The target was a type II toxin-antitoxin system PemK/MazF family toxin from an Actinomycetes bacterium.

Target sequence: MTMERGELFLAPFTYADLEGVKRRPVCAVSLSEFNRGPDVIVAMVTSSRARLQGPGLGDVLLSDWRSEGLLTASVVRTGRLQTMESRLLSARLGVLSERDAAVGGDALRGVLDLG

Starting binder sequence: MTREEAKEKVRRLIEENKLLKAALVMSEIGGKTTKIYAAAQESEDPSASPEKRREARRKLRALLEQALWLEDDE

Here is the predicted structure of the unmutated complex.
Amino acid sequence: MTMERGELFLAPFTYADLEGVKRRPVCAVSLSEFNRGPDVIVAMVTSSRARLQGPGLGDVLLSDWRSEGLLTASVVRTGRLQTMESRLLSARLGVLSERDAAVGGDALRGVLDLG
Amino acid sequence: MTREEAKEKVRRLIEENKLLKAALVMSEIGGKTTKIYAAAQESEDPSASPEKRREARRKLRALLEQALWLEDDE
């Protein structure tokens, strides 16, 4: 019921040049108490070749994507955050492994300059 | 069929809630189907509870939608 940090979902996004909505993976990064409200903060997830081959500041190349519910090698982009209504998210795809979640937390702390 | 025709057929089948047929078409256009097949088998497992079958169907839909995102021609 309540979303937890590190859980992966598909979220709807509108493409400007086309009709309709496409769903893309996102990773919840907000605290469970915050998530009990109507919103969740998510980081974008991508499988783009550019991000896989050249991750930048805040990009987390997932070591355990296979067990985390993803179909291919993926990157969590902690510099690409968005607040979304929780009701718009899909069923859970999976959850980050402990090591991927730890790297993600460090990356997010770094991107936000929180010491 | 062409990759684009297959993607459109999968999208239509998902909208029609014909998830098993969507999984078959998805398998014809490429790999990354193991999780999809497992979820499909779970969704039709006669020994599973109705609740478990419904959860497997939600999982299958999410996996098919993820697969379409990977095949997106953006």

All structures and binding outcomes described here were predicted by computation, and none was measured in an experiment.

The first variant changed the binder's aspartate 72 to tyrosine and was expected to bind about as well as the starting design. Asp72, in the loop after helix 4, had rested against the target's Lys22 and formed a salt bridge with it, whereas the uncharged tyrosine only grazed that lysine. The ion pair apparently contributed little, as is common where water competes for both charges. The starting design remained the current lead.

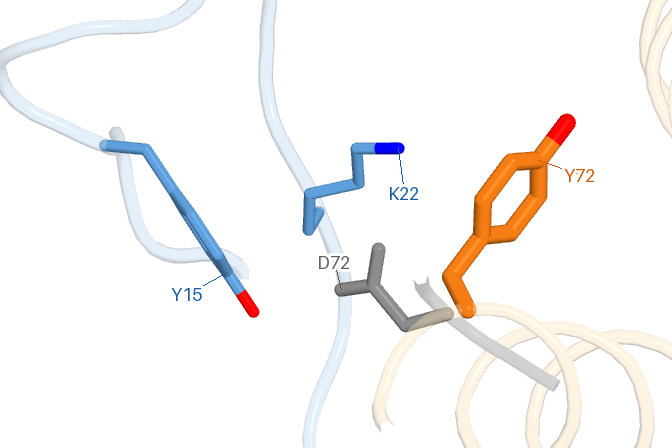
Aspartate 72 to tyrosine near the target's Tyr15 and Lys22, with the old side chain in gray, the new one in orange and target residues in blue. The close-ups each come from a single predicted structure, whose polar contacts are dashed; the text counts only contacts that most of the models share.

Changing alanine 62 to glutamate, in helix 4 of the binder, gave what was expected to be a weaker binder. The alanine had lightly touched the target's Leu10, Ala91 and Leu93, and with glutamate no reliable bound arrangement was found. A longer, charged side chain probably fitted poorly against these nonpolar residues. The substitution was dropped.

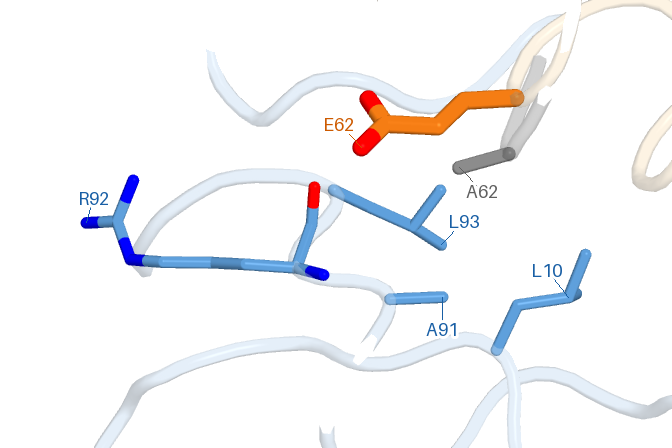
Alanine 62 to glutamate, with the target's Leu10, Ala91, Arg92 and Leu93.

The next variant, leucine 63 to glutamate, was expected to be a much weaker binder. Leu63 had packed from helix 4 against the target's Leu71, and the variant could not be placed on the target with confidence. Glutamate likely both removed a hydrophobic contact and brought in a carboxylate that would be costly to strip of water. Leucine was retained.

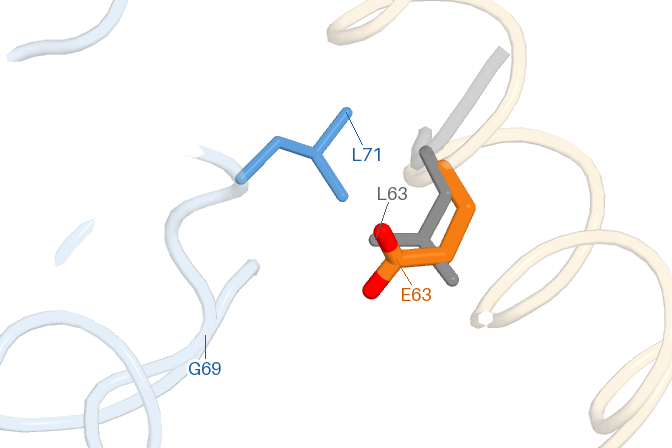
Leucine 63 to glutamate, beside the target's Gly69 and Leu71.

In helix 3, lysine 35 to glutamate left the expected binding essentially unchanged. The binder's lysine had hydrogen-bonded to the backbone of the target's Arg66 and Leu70 and lain against Gly69 and Leu71. Glutamate kept only the Leu71 contact, and the contacts did not show why the loss was tolerated. The substitution was not carried forward.

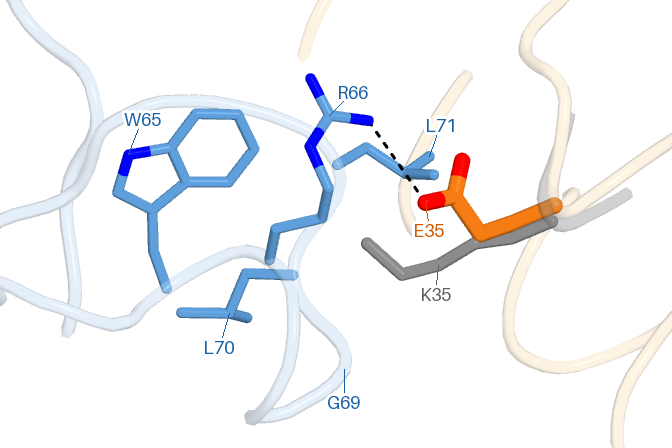
Lysine 35 to glutamate, with the target's Trp65, Arg66, Gly69, Leu70 and Leu71.

Leucine 70 to valine, in helix 4, was also expected to make little difference. The binder's leucine had touched the target's Leu71 and Thr72, while the shorter valine reached only Thr72. Elsewhere, the binder's Trp69 gained a contact with Thr72, and its Lys35 lost both the contact with the target's Gly69 and the hydrogen bond to the target's Leu70. A smaller nonpolar residue seemed adequate here, but the current lead stood.

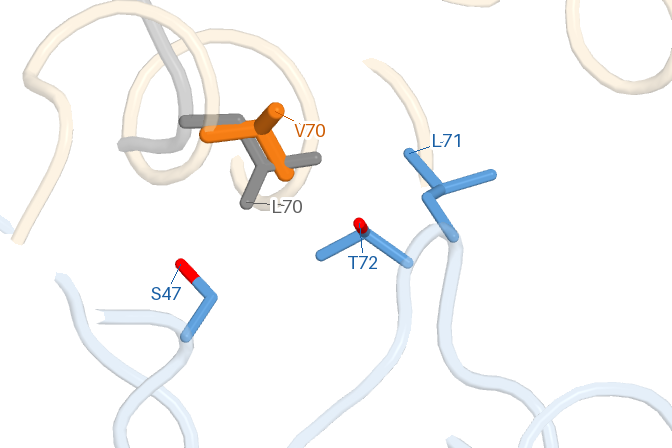
Leucine 70 to valine, near the target's Ser47, Leu71 and Thr72.

A weaker binder was expected from glutamine 66 to valine. From helix 4, Gln66 had packed against the target's Leu10, Leu70 and Leu71 and hydrogen-bonded to the backbone of Gly69 and Leu71. The valine variant had no dependable docked structure. Valine suits a leucine-rich surface chemically, but it was probably too short to fill the space, and its side chain cannot form hydrogen bonds. It was set aside.

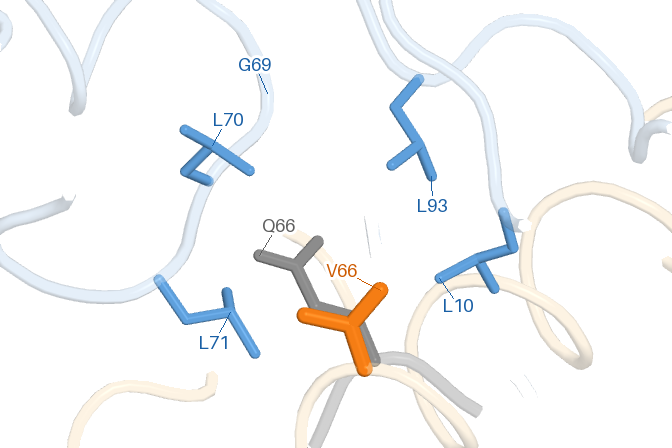
Glutamine 66 to valine, with the target's Leu10, Gly69, Leu70, Leu71 and Leu93.

With glutamine 66 to tyrosine, the design was expected to be a much stronger binder. Tyrosine gave up the hydrogen bond to the target's Gly69 but kept the one to the Leu71 backbone. It preserved the packing against Leu10, Leu70 and Leu71 and extended it to Pro25 and Leu93. The binder's Leu63 now also reached the target's Leu93, and its Lys32 met Thr72. The aromatic ring likely filled the hydrophobic patch more completely while the residue still satisfied a polar backbone group. This variant became the current lead.

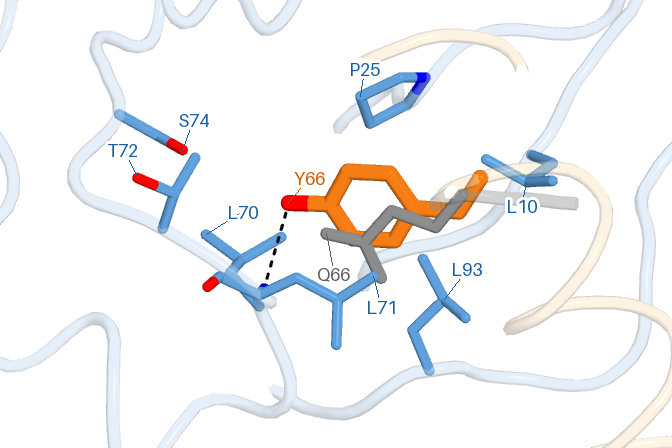
Glutamine 66 to tyrosine, among the target's Leu10, Pro25, Leu70, Leu71, Thr72, Ser74 and Leu93.

Taking the new tyrosine 66 to tryptophan produced a variant expected to be a far weaker binder than the current lead. Where tyrosine had fitted among the target's leucines and Pro25, tryptophan yielded no convincing complex. Its wider ring system may have been too bulky, or unable to make the same backbone hydrogen bond. Together with the valine result, this suggested a site that selected for shape as well as hydrophobicity. Tyr66 stayed.

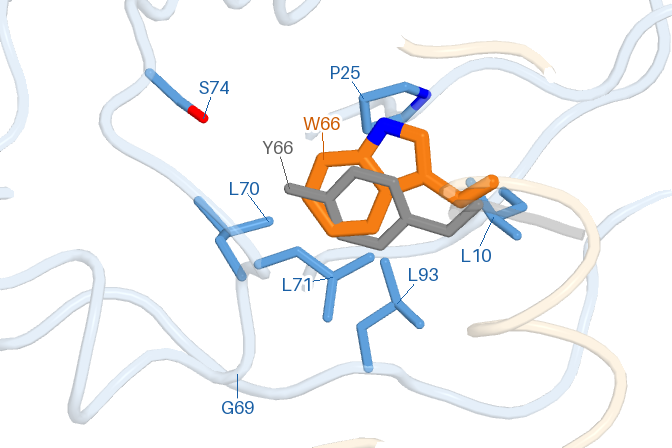
Tyrosine 66 to tryptophan, with the target's Leu10, Pro25, Gly69, Leu70, Leu71, Ser74 and Leu93.

Glutamate 65 to alanine, also in helix 4, was expected to weaken binding. Glu65 had formed a salt bridge with the target's Arg23, whereas alanine merely brushed Arg23 and Leu10. New contacts from the binder's Lys32 to the target's Leu71, and from its Trp69 to Arg23, evidently did not compensate. This ion pair seemed to matter more than the one with Lys22, and glutamate was kept.

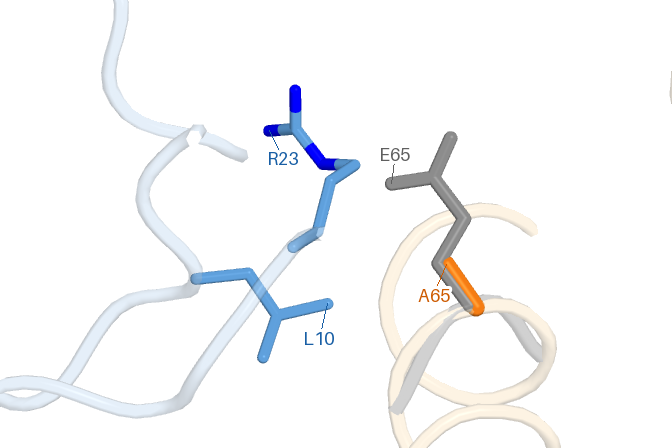
Glutamate 65 to alanine, beside the target's Leu10 and Arg23.

The variant carrying tryptophan 69 to alanine was expected to be neither a stronger nor a weaker binder. The helix 4 tryptophan had lain against the target's Arg24 and Pro25, while alanine made only a glancing contact with Arg23. The salt bridge to the target's Lys22 passed from the binder's Asp72 to its Asp73. Despite its size, the tryptophan apparently added little, though it remained in the current lead.

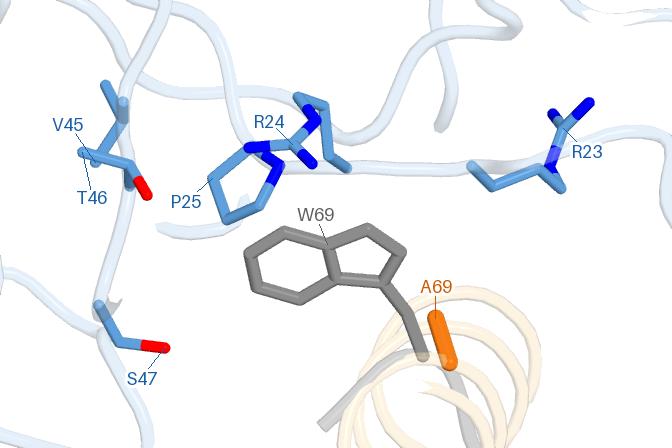
Tryptophan 69 to alanine, with the target's Arg23, Arg24, Pro25, Val45, Thr46 and Ser47.

Lysine 35 to glutamate was then tried on the current lead, which carried Tyr66, and here a weaker binder was expected. The lysine's hydrogen bonds to the target's Arg66 and Leu70 backbone disappeared, as did its packing on Gly69 and Leu70, leaving only Leu71. The binder's Lys32 also lost touch with the target's Thr72. A carboxylate cannot donate hydrogen bonds to backbone carbonyls as lysine can, but the earlier neutral result implied that the cost depended on the rest of the interface. The substitution was rejected.

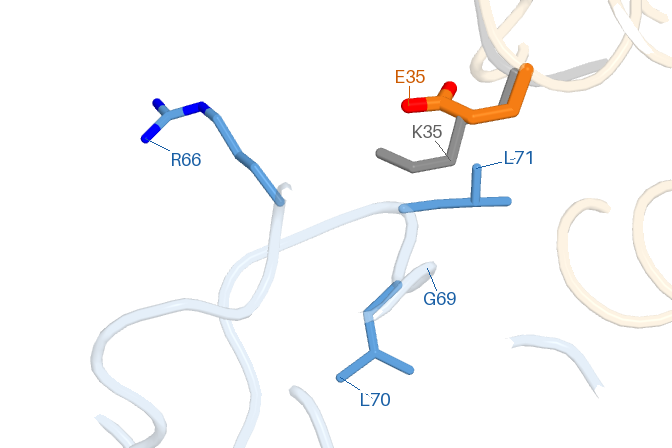
Lysine 35 to glutamate in the Tyr66 design, near the target's Arg66, Gly69, Leu70 and Leu71.

Glutamate 74 to glutamine, at the binder's C-terminus, was expected to give a stronger binder. Neither side chain made a persistent contact with the target, so the contacts did not explain the gain. The substitution removed a negative charge from the acidic tail, but any role for that change was conjecture. This variant, with Tyr66 and Gln74, became the current lead.

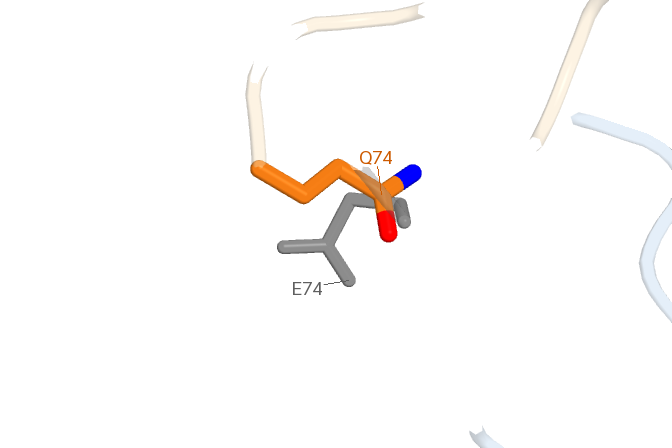
Glutamate 74 to glutamine, with the previous binder overlaid on the new pose and no target residue close enough to be drawn.

Replacing lysine 35 with glycine lowered the expected binding strength. Without a side chain, this binder position lost its hydrogen bonds and all its packing on the target's Gly69, Leu70 and Leu71. The binder's Leu63 also came away from Leu71, although its Lys32 picked up that contact. Glycine may have loosened helix 3 as well. Lys35 was retained, and again appeared useful in designs with Tyr66.

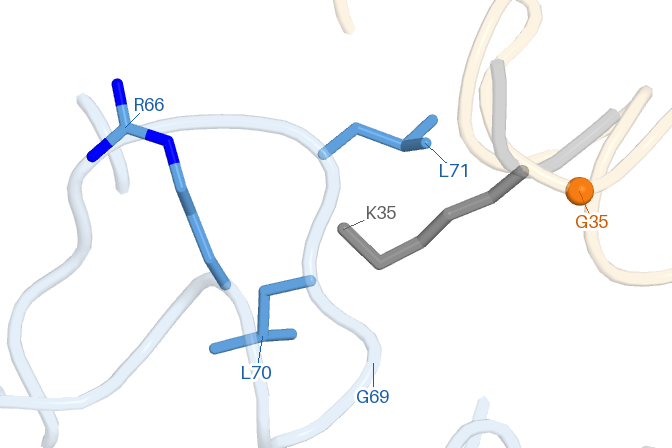
Lysine 35 to glycine, with the target's Arg66, Gly69, Leu70 and Leu71.

For lysine 32 to glycine, in a binder loop, no appreciable change in binding was expected. The lysine's contact with the target's Thr72 vanished, while the neighbouring binder residue Thr33 settled against Leu71. The lost contact was probably minor or offset by the new one. The current lead was unchanged.

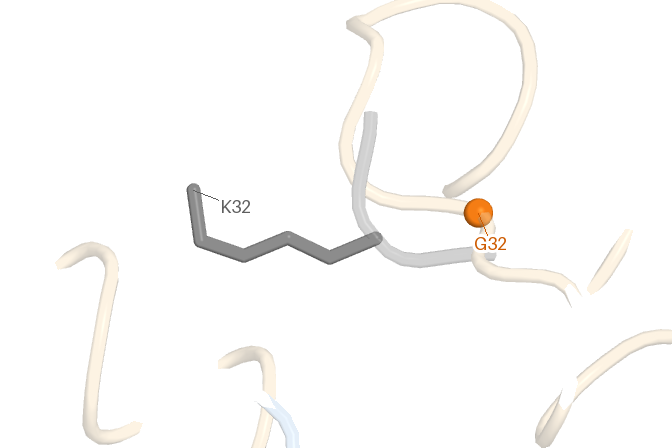
Lysine 32 to glycine, with the previous binder overlaid on the new pose and no target residue near enough to show.

Alanine 48 to leucine was expected to bind on a par with the current lead. This binder loop position had no lasting contact with the target in either form, so the added hydrophobic bulk presumably had nothing on the target to pack against. It was not adopted.

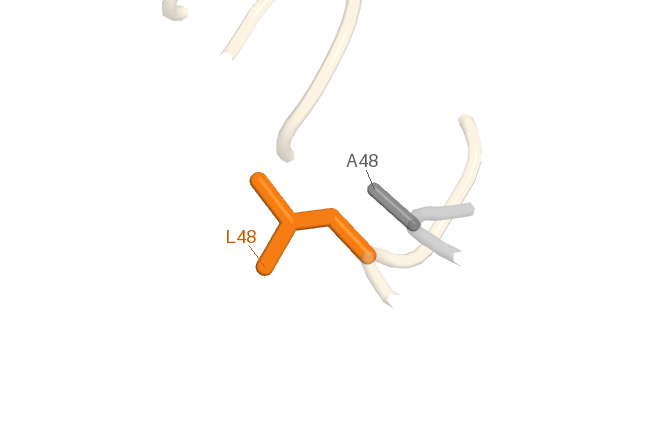
Alanine 48 to leucine, with no target residue within drawing range.

Expected binding likewise held steady after glutamate 44 to aspartate, in the binder's helix 3. The substitution shortened the side chain while preserving its charge, and neither residue engaged the target steadily. Glu44 was left in place.

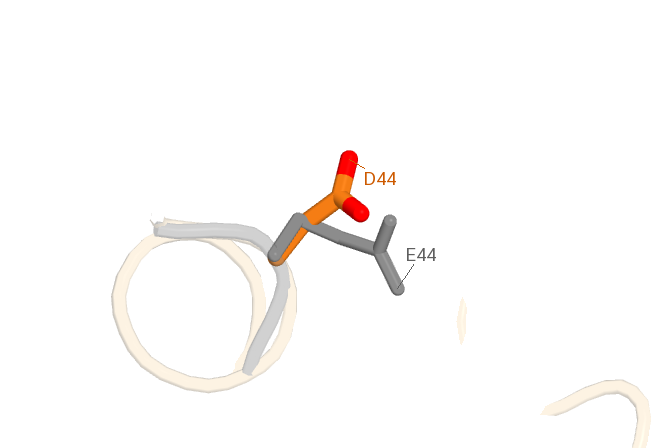
Glutamate 44 to aspartate, with no target residue close enough to appear.

Leucine 70 to lysine resulted in what was expected to be a much weaker binder. Like valine before it, lysine kept the contact with the target's Thr72 and lost the one with Leu71, so that loss alone was an unlikely explanation. This time the binder's Leu63 also lost its packing on Leu71, and its Lys35 no longer packed on the target's Leu70. A charge beside this hydrophobic cluster may have unsettled it, although valine had been tested in a different background. The substitution was discarded.

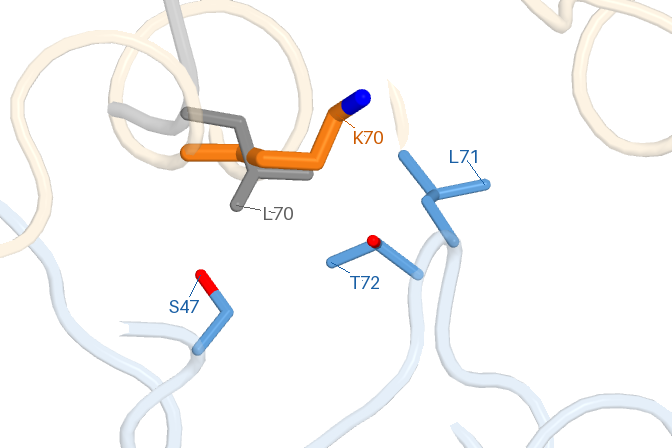
Leucine 70 to lysine, near the target's Ser47, Leu71 and Thr72.

The best design overall combined glutamine 66 to tyrosine with glutamate 74 to glutamine. It was expected to be a much stronger binder than the starting design, and its interface was modelled with confidence.

Final binder sequence: MTREEAKEKVRRLIEENKLLKAALVMSEIGGKTTKIYAAAQESEDPSASPEKRREARRKLRALLEYALWLEDDQ

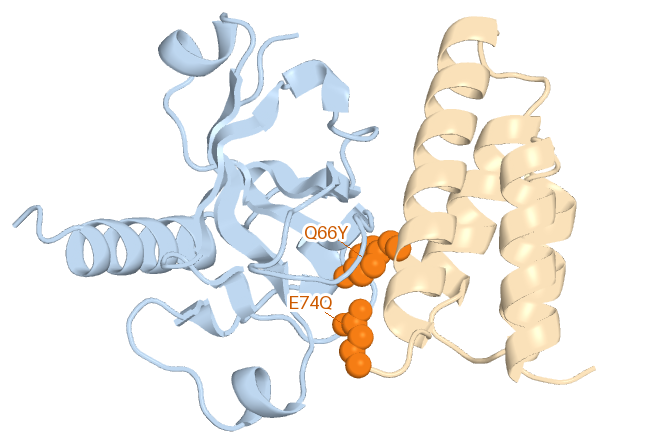
The final complex, with the target in pale blue, the binder in pale orange and the side chains that differ from the start as orange spheres.

Taken together, the predictions favored a binder whose helix 4 covered the target's hydrophobic patch of Leu10, Pro25, Leu70, Leu71 and Leu93. Tyrosine was the preferred residue at binder position 66, combining broad packing with a hydrogen bond to the target's Leu71 backbone. Around it, the predictions favored alanine at 62, leucine at 63 and a nonpolar residue at 70. Polar support came from glutamate at 65, paired with the target's Arg23, and, once Tyr66 was present, from lysine at 35, bonded to the backbone of the target's Arg66 and Leu70. Glutamine was preferred to glutamate at binder position 74 for reasons that remained unclear, while positions 32, 44, 48, 69 and 72 tolerated the substitutions tried. The predictions argued against valine or tryptophan at 66, against removing Glu65 or Lys35 from the Tyr66 design, and against placing a charge by the hydrophobic patch, whether glutamate at 62 or 63 or lysine at 70.